# Antibody Fv mutations against a Microbacterium DUF3263 protein

The target was a DUF3263 domain-containing protein from an unclassified Microbacterium.

Target sequence: MSPVSLLAFESRYPAHTPAKVQAIERELRVSAVRYYQLLNRAACSDEGVVADPITARRVRERPPQATRRHVCTSVCHSAHRFV

Starting Fv, numbered sequentially along the heavy (H:) and light (L:) chains: VH: DVQLQESGPSLVKPSQTLSLTCSVTGDSVASTGWSWIRKFPGNRLEYMGYVDDEGDTDYNPSLKSRISITRDTSKNQYYLDLNSVTTEDTATYYCANLDFDYWGQGTLVTVSA VL: DIVLTQSPATLSVTPGNSVSLSCRASQSVEAMLHWYQQKSHESPRLLIKFASIRESGIPSRFSGSGSGTDFTLSINSVETEDFGMYFCQQISAFPTTFGGGTKLEIK

Predicted structure:
């Protein structure tokens, strides 16, 4: 599942509700835990930040998830990207 | 059908390393992430940490640098090592997936001199 | 860490009656809360995920409600097999944490 698709889904379902969990499982066919792991990686990725910088930033600024640390140390802060 | 089974010693002496194995059937250890949880006497549950599908780990700060979770994808197993145990580490240890819908049966580990 | 406070600590109920178990979080966990049953000598059994979604195979007499900081597990018409410990768990923040439990006694 691509970073673009994950961020697009998050943009349509920004609130963490039971309805969102059911939509994730039905439409994306992954568990909600797996979705959030992939979403956190997408929000830190070059592809994701370029495609949807607003949604990616919102995801990065939320508190850490229970099964994933909020860490965007290597990709989002590359000196090559900002020079 | 996913099944998890804990194995390892039931008795460990203080200051030693507690080492447990979780054997997974019905899914690949590499396809998703896996956790260790323990339940103390008195029914208090504590999350210990996980290893994810990329092999990355995160640990409860309460265990500081005493904990290590590793995996062996060729054996379809993942492991808990807890260093420098004390009697306060006496608990039932469970393996579980990251969705918490599959748990092992649990194994009681007693730390006693 | 997010603290989950469960009440009451012990609840005695006659089979056929209904009960509600409370879980209160020290900060908002939105809907990121699970409920478990644990009987003696068994592993935890996931009952309700994400506050209100009943896990497959769980009887419809179990239901969950709430969001934010206040959550309730309801058991309609308690059966004798329902006695045991009930735990809530937040999955909103690392480390995931559990409540202290409610013991349901059949009397």
């Amino acid at each position: 599942m691509s970073p673009v698709s994950l961020l697009a889904f998050e943009s349509r379902y920004p609130a963490h509700t039971p309805a969102k969990v059911q939509a994730i499982e039905r439409e994306l066919r992954v568990s909600a835990v797996r979705y959030y792991q992939l979403l956190n990686r997408a929000a830190c990725s070059d592809e994701g930040v370029v495609a949807d910088p607003i949604t990616a930033r919102r995801v990065r600024e939320r508190p850490p998830q229970a099964t994933r640390r909020h860490v965007c140390t290597s990709v989002c802060h590359s000196a090559h990207r900002f020079v | 059908d996913v099944q998890l089974q804990e194995s390892g010693p039931s008795l460990v002496k203080p200051s030693q390393t507690l080492s447990l194995t979780c054997s997974v059937t019905g899914d690949s250890v590499a396809s998703t992430g896996w956790s260790w949880i323990r339940k103390f006497p008195g029914n208090r549950l504590e999350y210990m940490g996980y290893v994810d599908d990329e092999g990355d780990t995160d640990y409860n700060p309460s265990l500081k640098s005493r904990i290590s979770i590793t995996r062996d994808t060729s054996k379809n197993q993942y492991y808990l090592d807890l260093n420098s145990v004390t009697t306060e580490d006496t608990a039932t240890y469970y393996c579980a997936n990251l969705d918490f819908d599959y748990w092992g049966q649990g194994t009681l580990v007693t730390v006693s001199a | 860490d997010i603290v989950l406070t469960q009440s009451p600590a012990t609840l005695s109920v006659t089979p056929g009656n209904s009960v509600s178990l409370s879980c209160r979080a020290s900060q908002s966990v939105e809907a990121m809360l699970h409920w478990y049953q644990q009987k003696s000598h068994e592993s935890p059994r996931l009952l309700i995920k994400f506050a209100s979604i009943r896990e497959s195979g769980i009887p419809s007499r179990f239901s969950g409600s709430g969001s934010g900081t206040d959550f309730t597990l309801s058991i309609n018409s308690v059966e004798t097999e329902d006695f045991g410990m009930y735990f809530c768990q937040q999955i909103s923040a690392f480390p995931t944490t559990f409540g202290g439990g409610t013991k349901l006694e059949i009397k």

All structures and binding outcomes here were computed, not measured.

## Trial 1: H:E54→D + L:A31→G + L:M32→L

Judged against the starting design, this variant's predicted hold on the target was far looser. H:E54 had formed a salt bridge with target R41, while L:A31 and L:M32, in CDR-L1, had packed against target P18 and Y36. Each replacement shortened a contacting side chain, but no reliable pose emerged and their effects could not be separated.

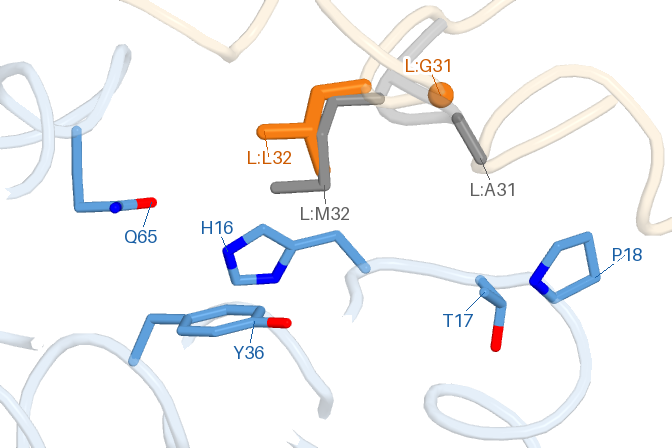
L:M32→L and L:A31→G are shown with old side chains gray, new ones orange, and target H16, T17, P18, Y36 and Q65 blue. These views use one predicted model apiece and draw its polar contacts as dashes; some don't hold up in repeat predictions, and the text doesn't count them.

## Trial 2: L:E30→K

With L:E30→K in place, the binder was predicted to bind much more loosely. The CDR-L1 glutamate had rested against target H16, and the variant could not be placed with confidence. A positive charge here may have suited the arginine-rich target poorly.

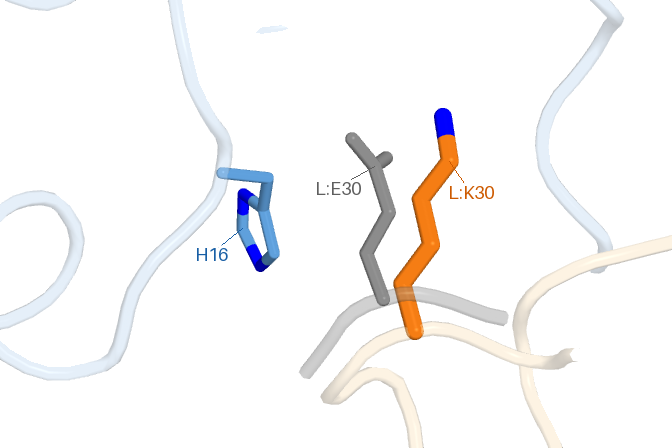
L:E30→K is shown beside target H16.

## Trial 3: L:I53→F

Carrying L:I53→F, the design was expected to be a far weaker binder than the running best. The CDR-L2 isoleucine had packed against P18, V21 and Q22 on a target helix. No dependable pose remained, suggesting that a large, flat ring fitted this patch less well than a branched aliphatic group.

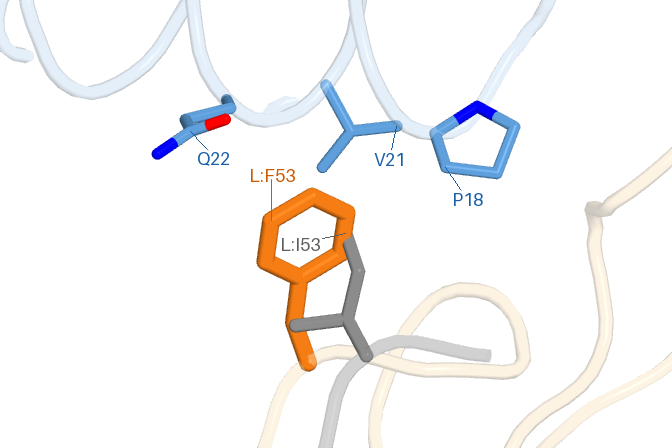
L:I53→F is shown with target P18, V21 and Q22.

## Trial 4: H:D53→E

For the modelled complex, H:D53→E was a strongly affinity-reducing mutation. The CDR-H2 aspartate had formed salt bridges with R34 and R41 on a target helix, whereas the variant's pose was uncertain. Glutamate kept the charge, so its extra methylene may have misplaced the carboxylate.

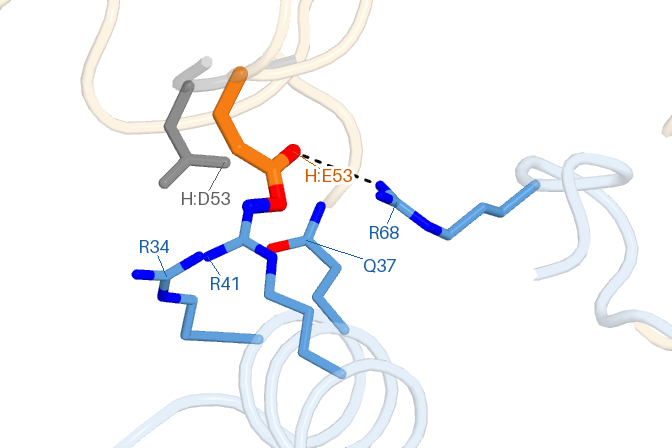
H:D53→E is shown among target R34, Q37, R41 and R68.

## Trial 5: H:D53→Y

Against the running best, the predicted grip of H:D53→Y was far looser. Tyrosine removed the charge that had paired with target R34 and R41 and added bulk, and again no credible pose formed. Together, the substitutions suggested that this position needed both acidity and a short side chain.

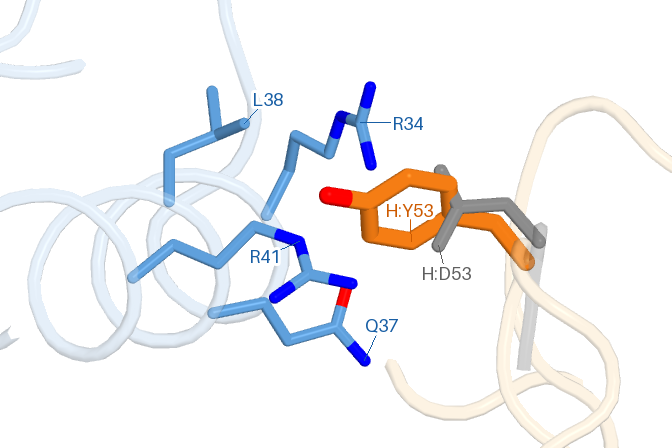
H:D53→Y is shown with target R34, Q37, L38 and R41.

## Trial 6: L:S52→Y

Once L:S52→Y was introduced, modelled binding became much weaker. The CDR-L2 serine had only grazed target P18, and the variant had no trustworthy pose. So faint a contact explained little, though the ring may have crowded the neighbouring helix.

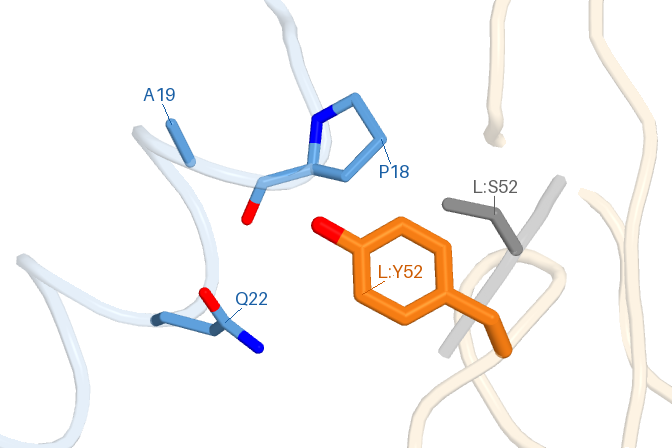
L:S52→Y is shown near target P18, A19 and Q22.

## Trial 7: L:E55→V

Carrying L:E55→V, the design was predicted to be a stronger binder, and it became the running best. Neither glutamate nor valine at this CDR-L2 position touched the target consistently, so the contacts did not explain the gain. An indirect effect on the loop was possible.

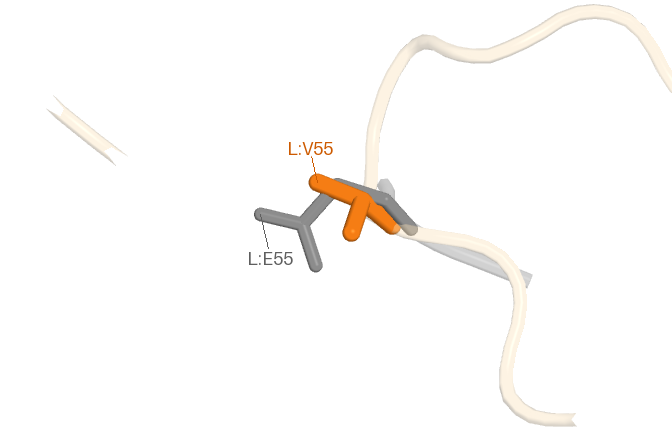
L:E55→V is shown with no target residue close enough to draw.

## Trial 8: H:T57→W

In the computed complex, H:T57→W reduced affinity. The CDR-H2 threonine had made no lasting target contact, and tryptophan merely brushed target H77. Meanwhile H:D58 lost its hydrogen bond to the backbone of target R69, and L:F94 stopped packing on that residue. In this background, the ring may have unsettled contacts with the target loop.

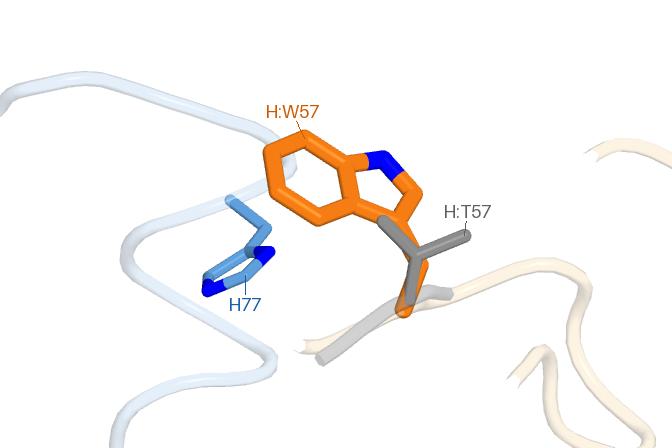
H:T57→W is shown near target H77, with the old binder laid onto the new pose.

## Trial 9: H:T57→W + H:D58→G + L:S92→A

Compared with the running best, this variant's modelled hold was looser. H:W57 now packed against target R69 and hydrogen-bonded to it through its own backbone. However, H:D58 had packed on target R68 and R69, with a salt bridge and a hydrogen bond to the latter, and glycine scarcely reached R69. L:A92, like the serine, only skimmed the target around Q65 and A66. Losing the acid plausibly outweighed the new contacts, though this trial did not isolate it.

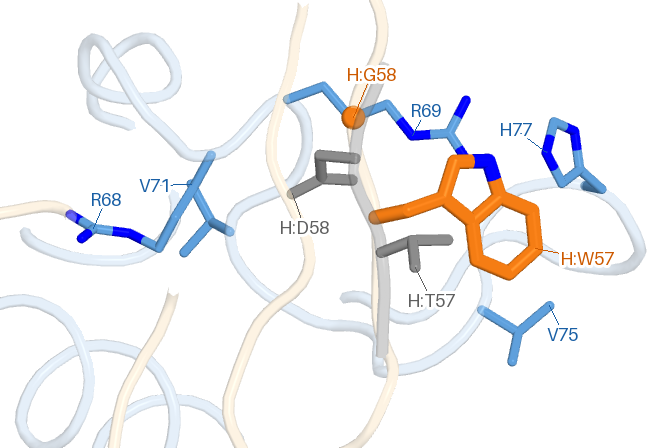
H:D58→G and H:T57→W are shown with target R68, R69, V71, V75 and H77.

## Trial 10: H:D52→N

With H:D52→N, the binder was expected to bind far more loosely. The CDR-H2 aspartate had formed salt bridges with target R41 and R68, while asparagine kept no stable contact. H:Y50 and H:T57 gained hydrogen bonds to target R69, but H:D58 lost its own, and L:M32 left target Y36. Because asparagine is nearly the same size as aspartate, charge was the likely requirement.

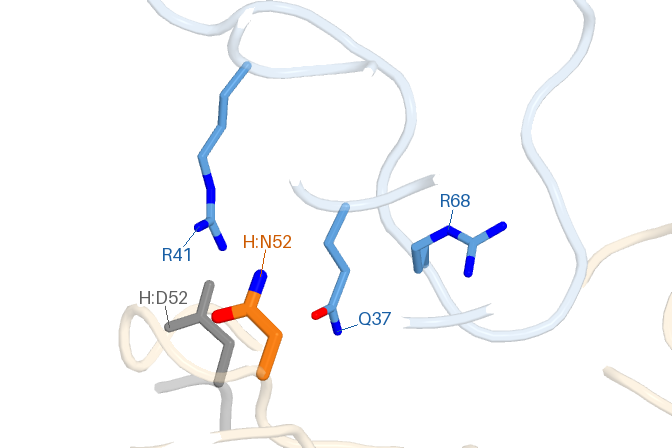
H:D52→N is shown with target Q37, R41 and R68.

## Trial 11: L:S92→N

Bearing L:S92→N, the design was a weaker predicted binder than the running best. The CDR-L3 serine had lightly touched target Q65 and A66, and asparagine did likewise while also grazing P64. The larger amide added no hydrogen bond, but these faint contacts left the decline unexplained.

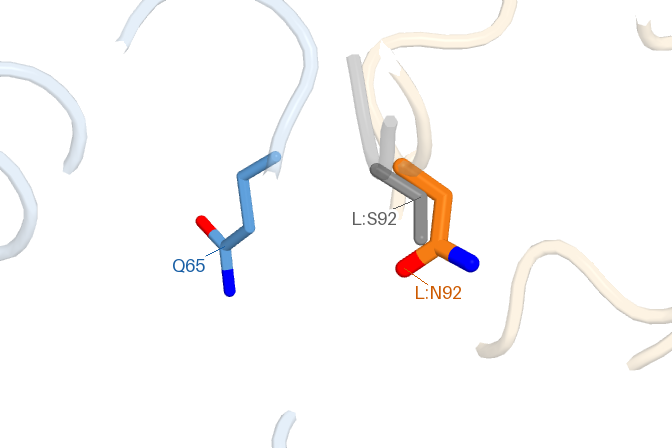
L:S92→N is shown beside target Q65.

## Trial 12: H:L98→Q + L:E30→L + L:T96→V

For the complex, this combination sharply reduced predicted affinity. In CDR-H3, H:Q98 still packed on target V33, but put a polar amide where leucine had offered a hydrophobic match. L:L30 gave up the acid and most of the contact with target H16, and L:V96 lost threonine's slight touch on target A66. L:F50 gained packing on H16, while H:D58's hydrogen bond and L:F94's packing at target R69 disappeared. No single mutation could be blamed.

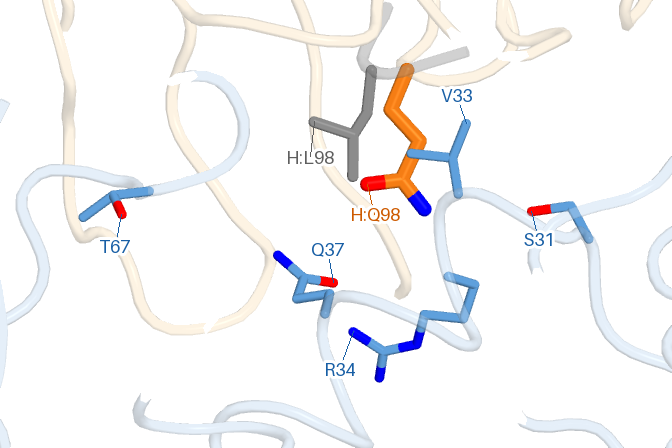
H:L98→Q is shown with target S31, V33, R34, Q37 and T67.

## Trial 13: H:T57→W + L:I91→R + L:S92→A

Judged against the running best, this variant's predicted hold was firmer, and all three mutations were carried forward. In CDR-L3, L:R91 kept isoleucine's backbone-to-backbone hydrogen bond with target A66, while its longer side chain packed on target V33 and Q65 instead of A66. L:A92 turned a glancing contact into another main-chain hydrogen bond with A66. H:L98 gained packing on target R34, and L:E30 left target H16.

H:W57 made no persistent contact and had lowered predicted affinity on its own. Closer pairing of CDR-L3 with the target loop was therefore a plausible explanation, although no one mutation could take the credit.

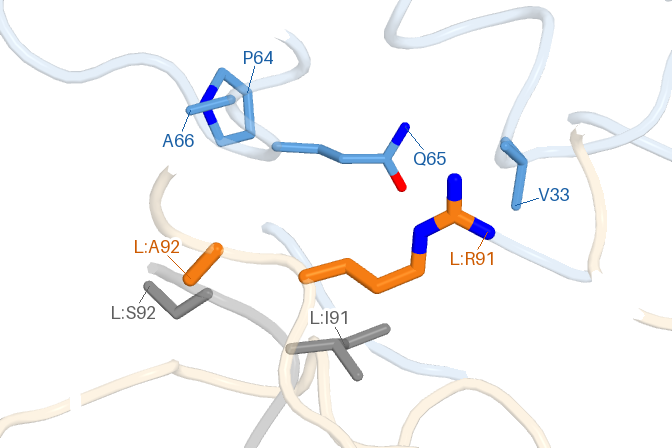
L:I91→R and L:S92→A are shown with target V33, P64, Q65 and A66.

## Trial 14: H:D58→G

Once H:D58→G was made alone, the binder was computed to bind much more loosely. Packing on target R68 vanished, along with the salt bridge and hydrogen bond to R69, and glycine only brushed target H70. The pose shifted, costing H:Y50, L:M32 and L:I53 their contacts with target R68, P64 and Q22, respectively. The aspartate appeared to anchor the loop, consistent with trial 9.

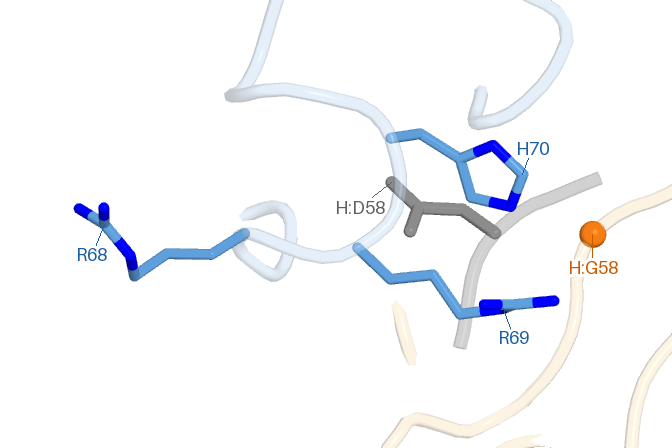
H:D58→G is shown with target R68, R69 and H70.

## Trial 15: H:G33→E

Carrying H:G33→E, the design was predicted to bind about as well as the running best, which stayed unchanged. The CDR-H1 glycine had made no regular contact, whereas glutamate hydrogen-bonded to target Q37 and formed a salt bridge with R68. H:Y50 and H:Y59 also gained contacts with target R68 and R69, respectively. Yet H:D58 lost its packing on R68 and hydrogen bond to R69, and H:D99 left target V33, so gains and losses seemingly cancelled.

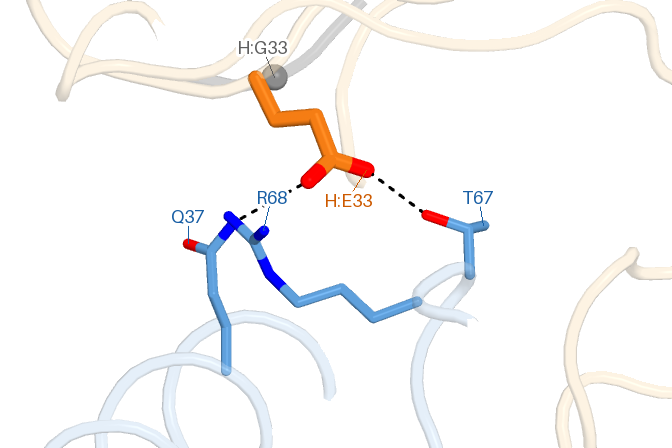
H:G33→E is shown with target Q37, T67 and R68.

## Trial 16: H:Y50→N

In the modelled complex, H:Y50→N was roughly affinity-neutral, and it was not kept. Like the CDR-H2 tyrosine, asparagine packed on target T67 and hydrogen-bonded to R68, suggesting that the ring was dispensable. H:Y47, H:D52 and H:D56 gained contacts with those residues, while the light chain lost some with target P64, Q65 and A66.

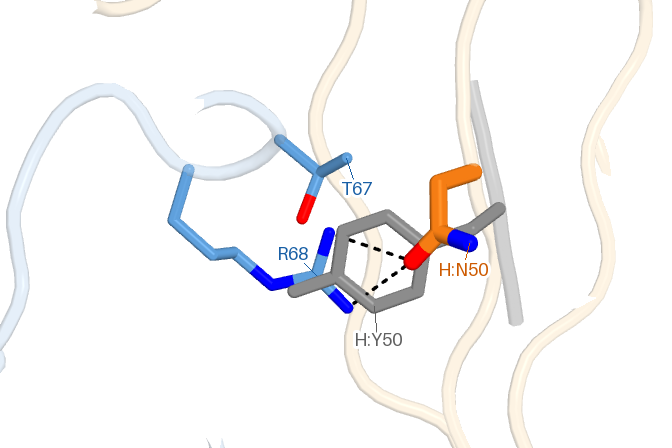
H:Y50→N is shown with target T67 and R68.

## Trial 17: H:G55→L + H:W57→K + H:D99→T

Next to the running best, this variant's expected hold was far looser. In CDR-H3, H:D99 had hydrogen-bonded to target S31 and packed on V33. H:G55 had only grazed target H80, and H:W57 had no consistent contact. No reliable pose resulted. Losing the acid, restricting the glycine's backbone or adding positive charge to CDR-H2 could each have contributed.

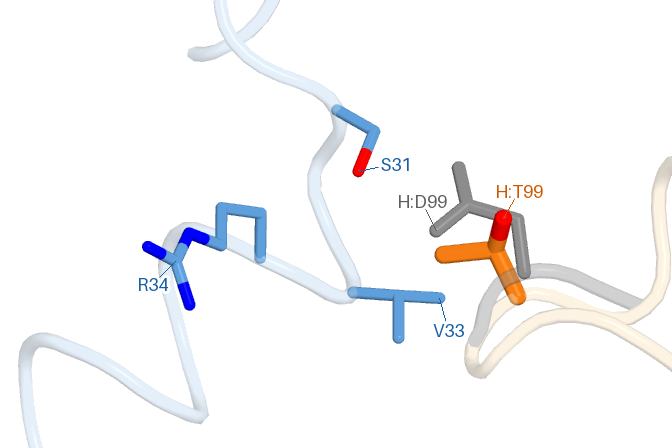
H:D99→T is shown with target S31, V33 and R34, the variant laid onto the earlier design's pose.

## The final design

The best design overall came from trial 13 and carried H:T57→W + L:E55→V + L:I91→R + L:S92→A. It was predicted to bind far better than the start, with a confidently modelled interface.

Final sequence: VH: DVQLQESGPSLVKPSQTLSLTCSVTGDSVASTGWSWIRKFPGNRLEYMGYVDDEGDWDYNPSLKSRISITRDTSKNQYYLDLNSVTTEDTATYYCANLDFDYWGQGTLVTVSA VL: DIVLTQSPATLSVTPGNSVSLSCRASQSVEAMLHWYQQKSHESPRLLIKFASIRVSGIPSRFSGSGSGTDFTLSINSVETEDFGMYFCQQRAAFPTTFGGGTKLEIK

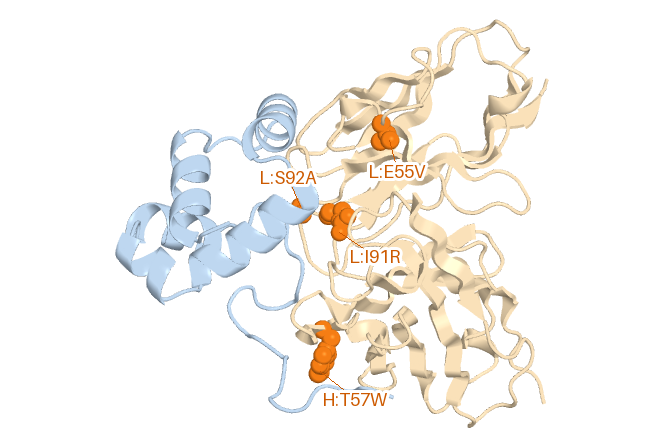
The whole final complex is shown with the target pale blue, the binder pale orange and the side chains that differ from the start as orange spheres.

## What the target wanted from a binder

The predictions favored an acidic CDR-H2 facing target R34, R41, R68 and R69. Aspartates at H:52, H:53 and H:58 had the clearest support, with H:E54 and H:D56 adding salt bridges. H:50 accepted either tyrosine or asparagine, and an extra acid at H:33 brought no net gain.

On the target helices, the models favored aliphatic L:I53 against P18, V21 and Q22. The best design also set L:F50 and L:M32 against target Y36, H:L98 and H:D99 against V33, and L:K49 opposite E25, though none of these was tested alone. At the target loop, the preferred combination paired the backbones of long L:R91 and small L:A92 with A66, while L:F94 covered A66 through R69. Valine was favored at L:55 without direct contact.

The predictions argued against removing the CDR-H2 acids, lengthening H:D53, placing aromatic rings at L:52 or L:53, or introducing lysine at L:30 or asparagine at L:92.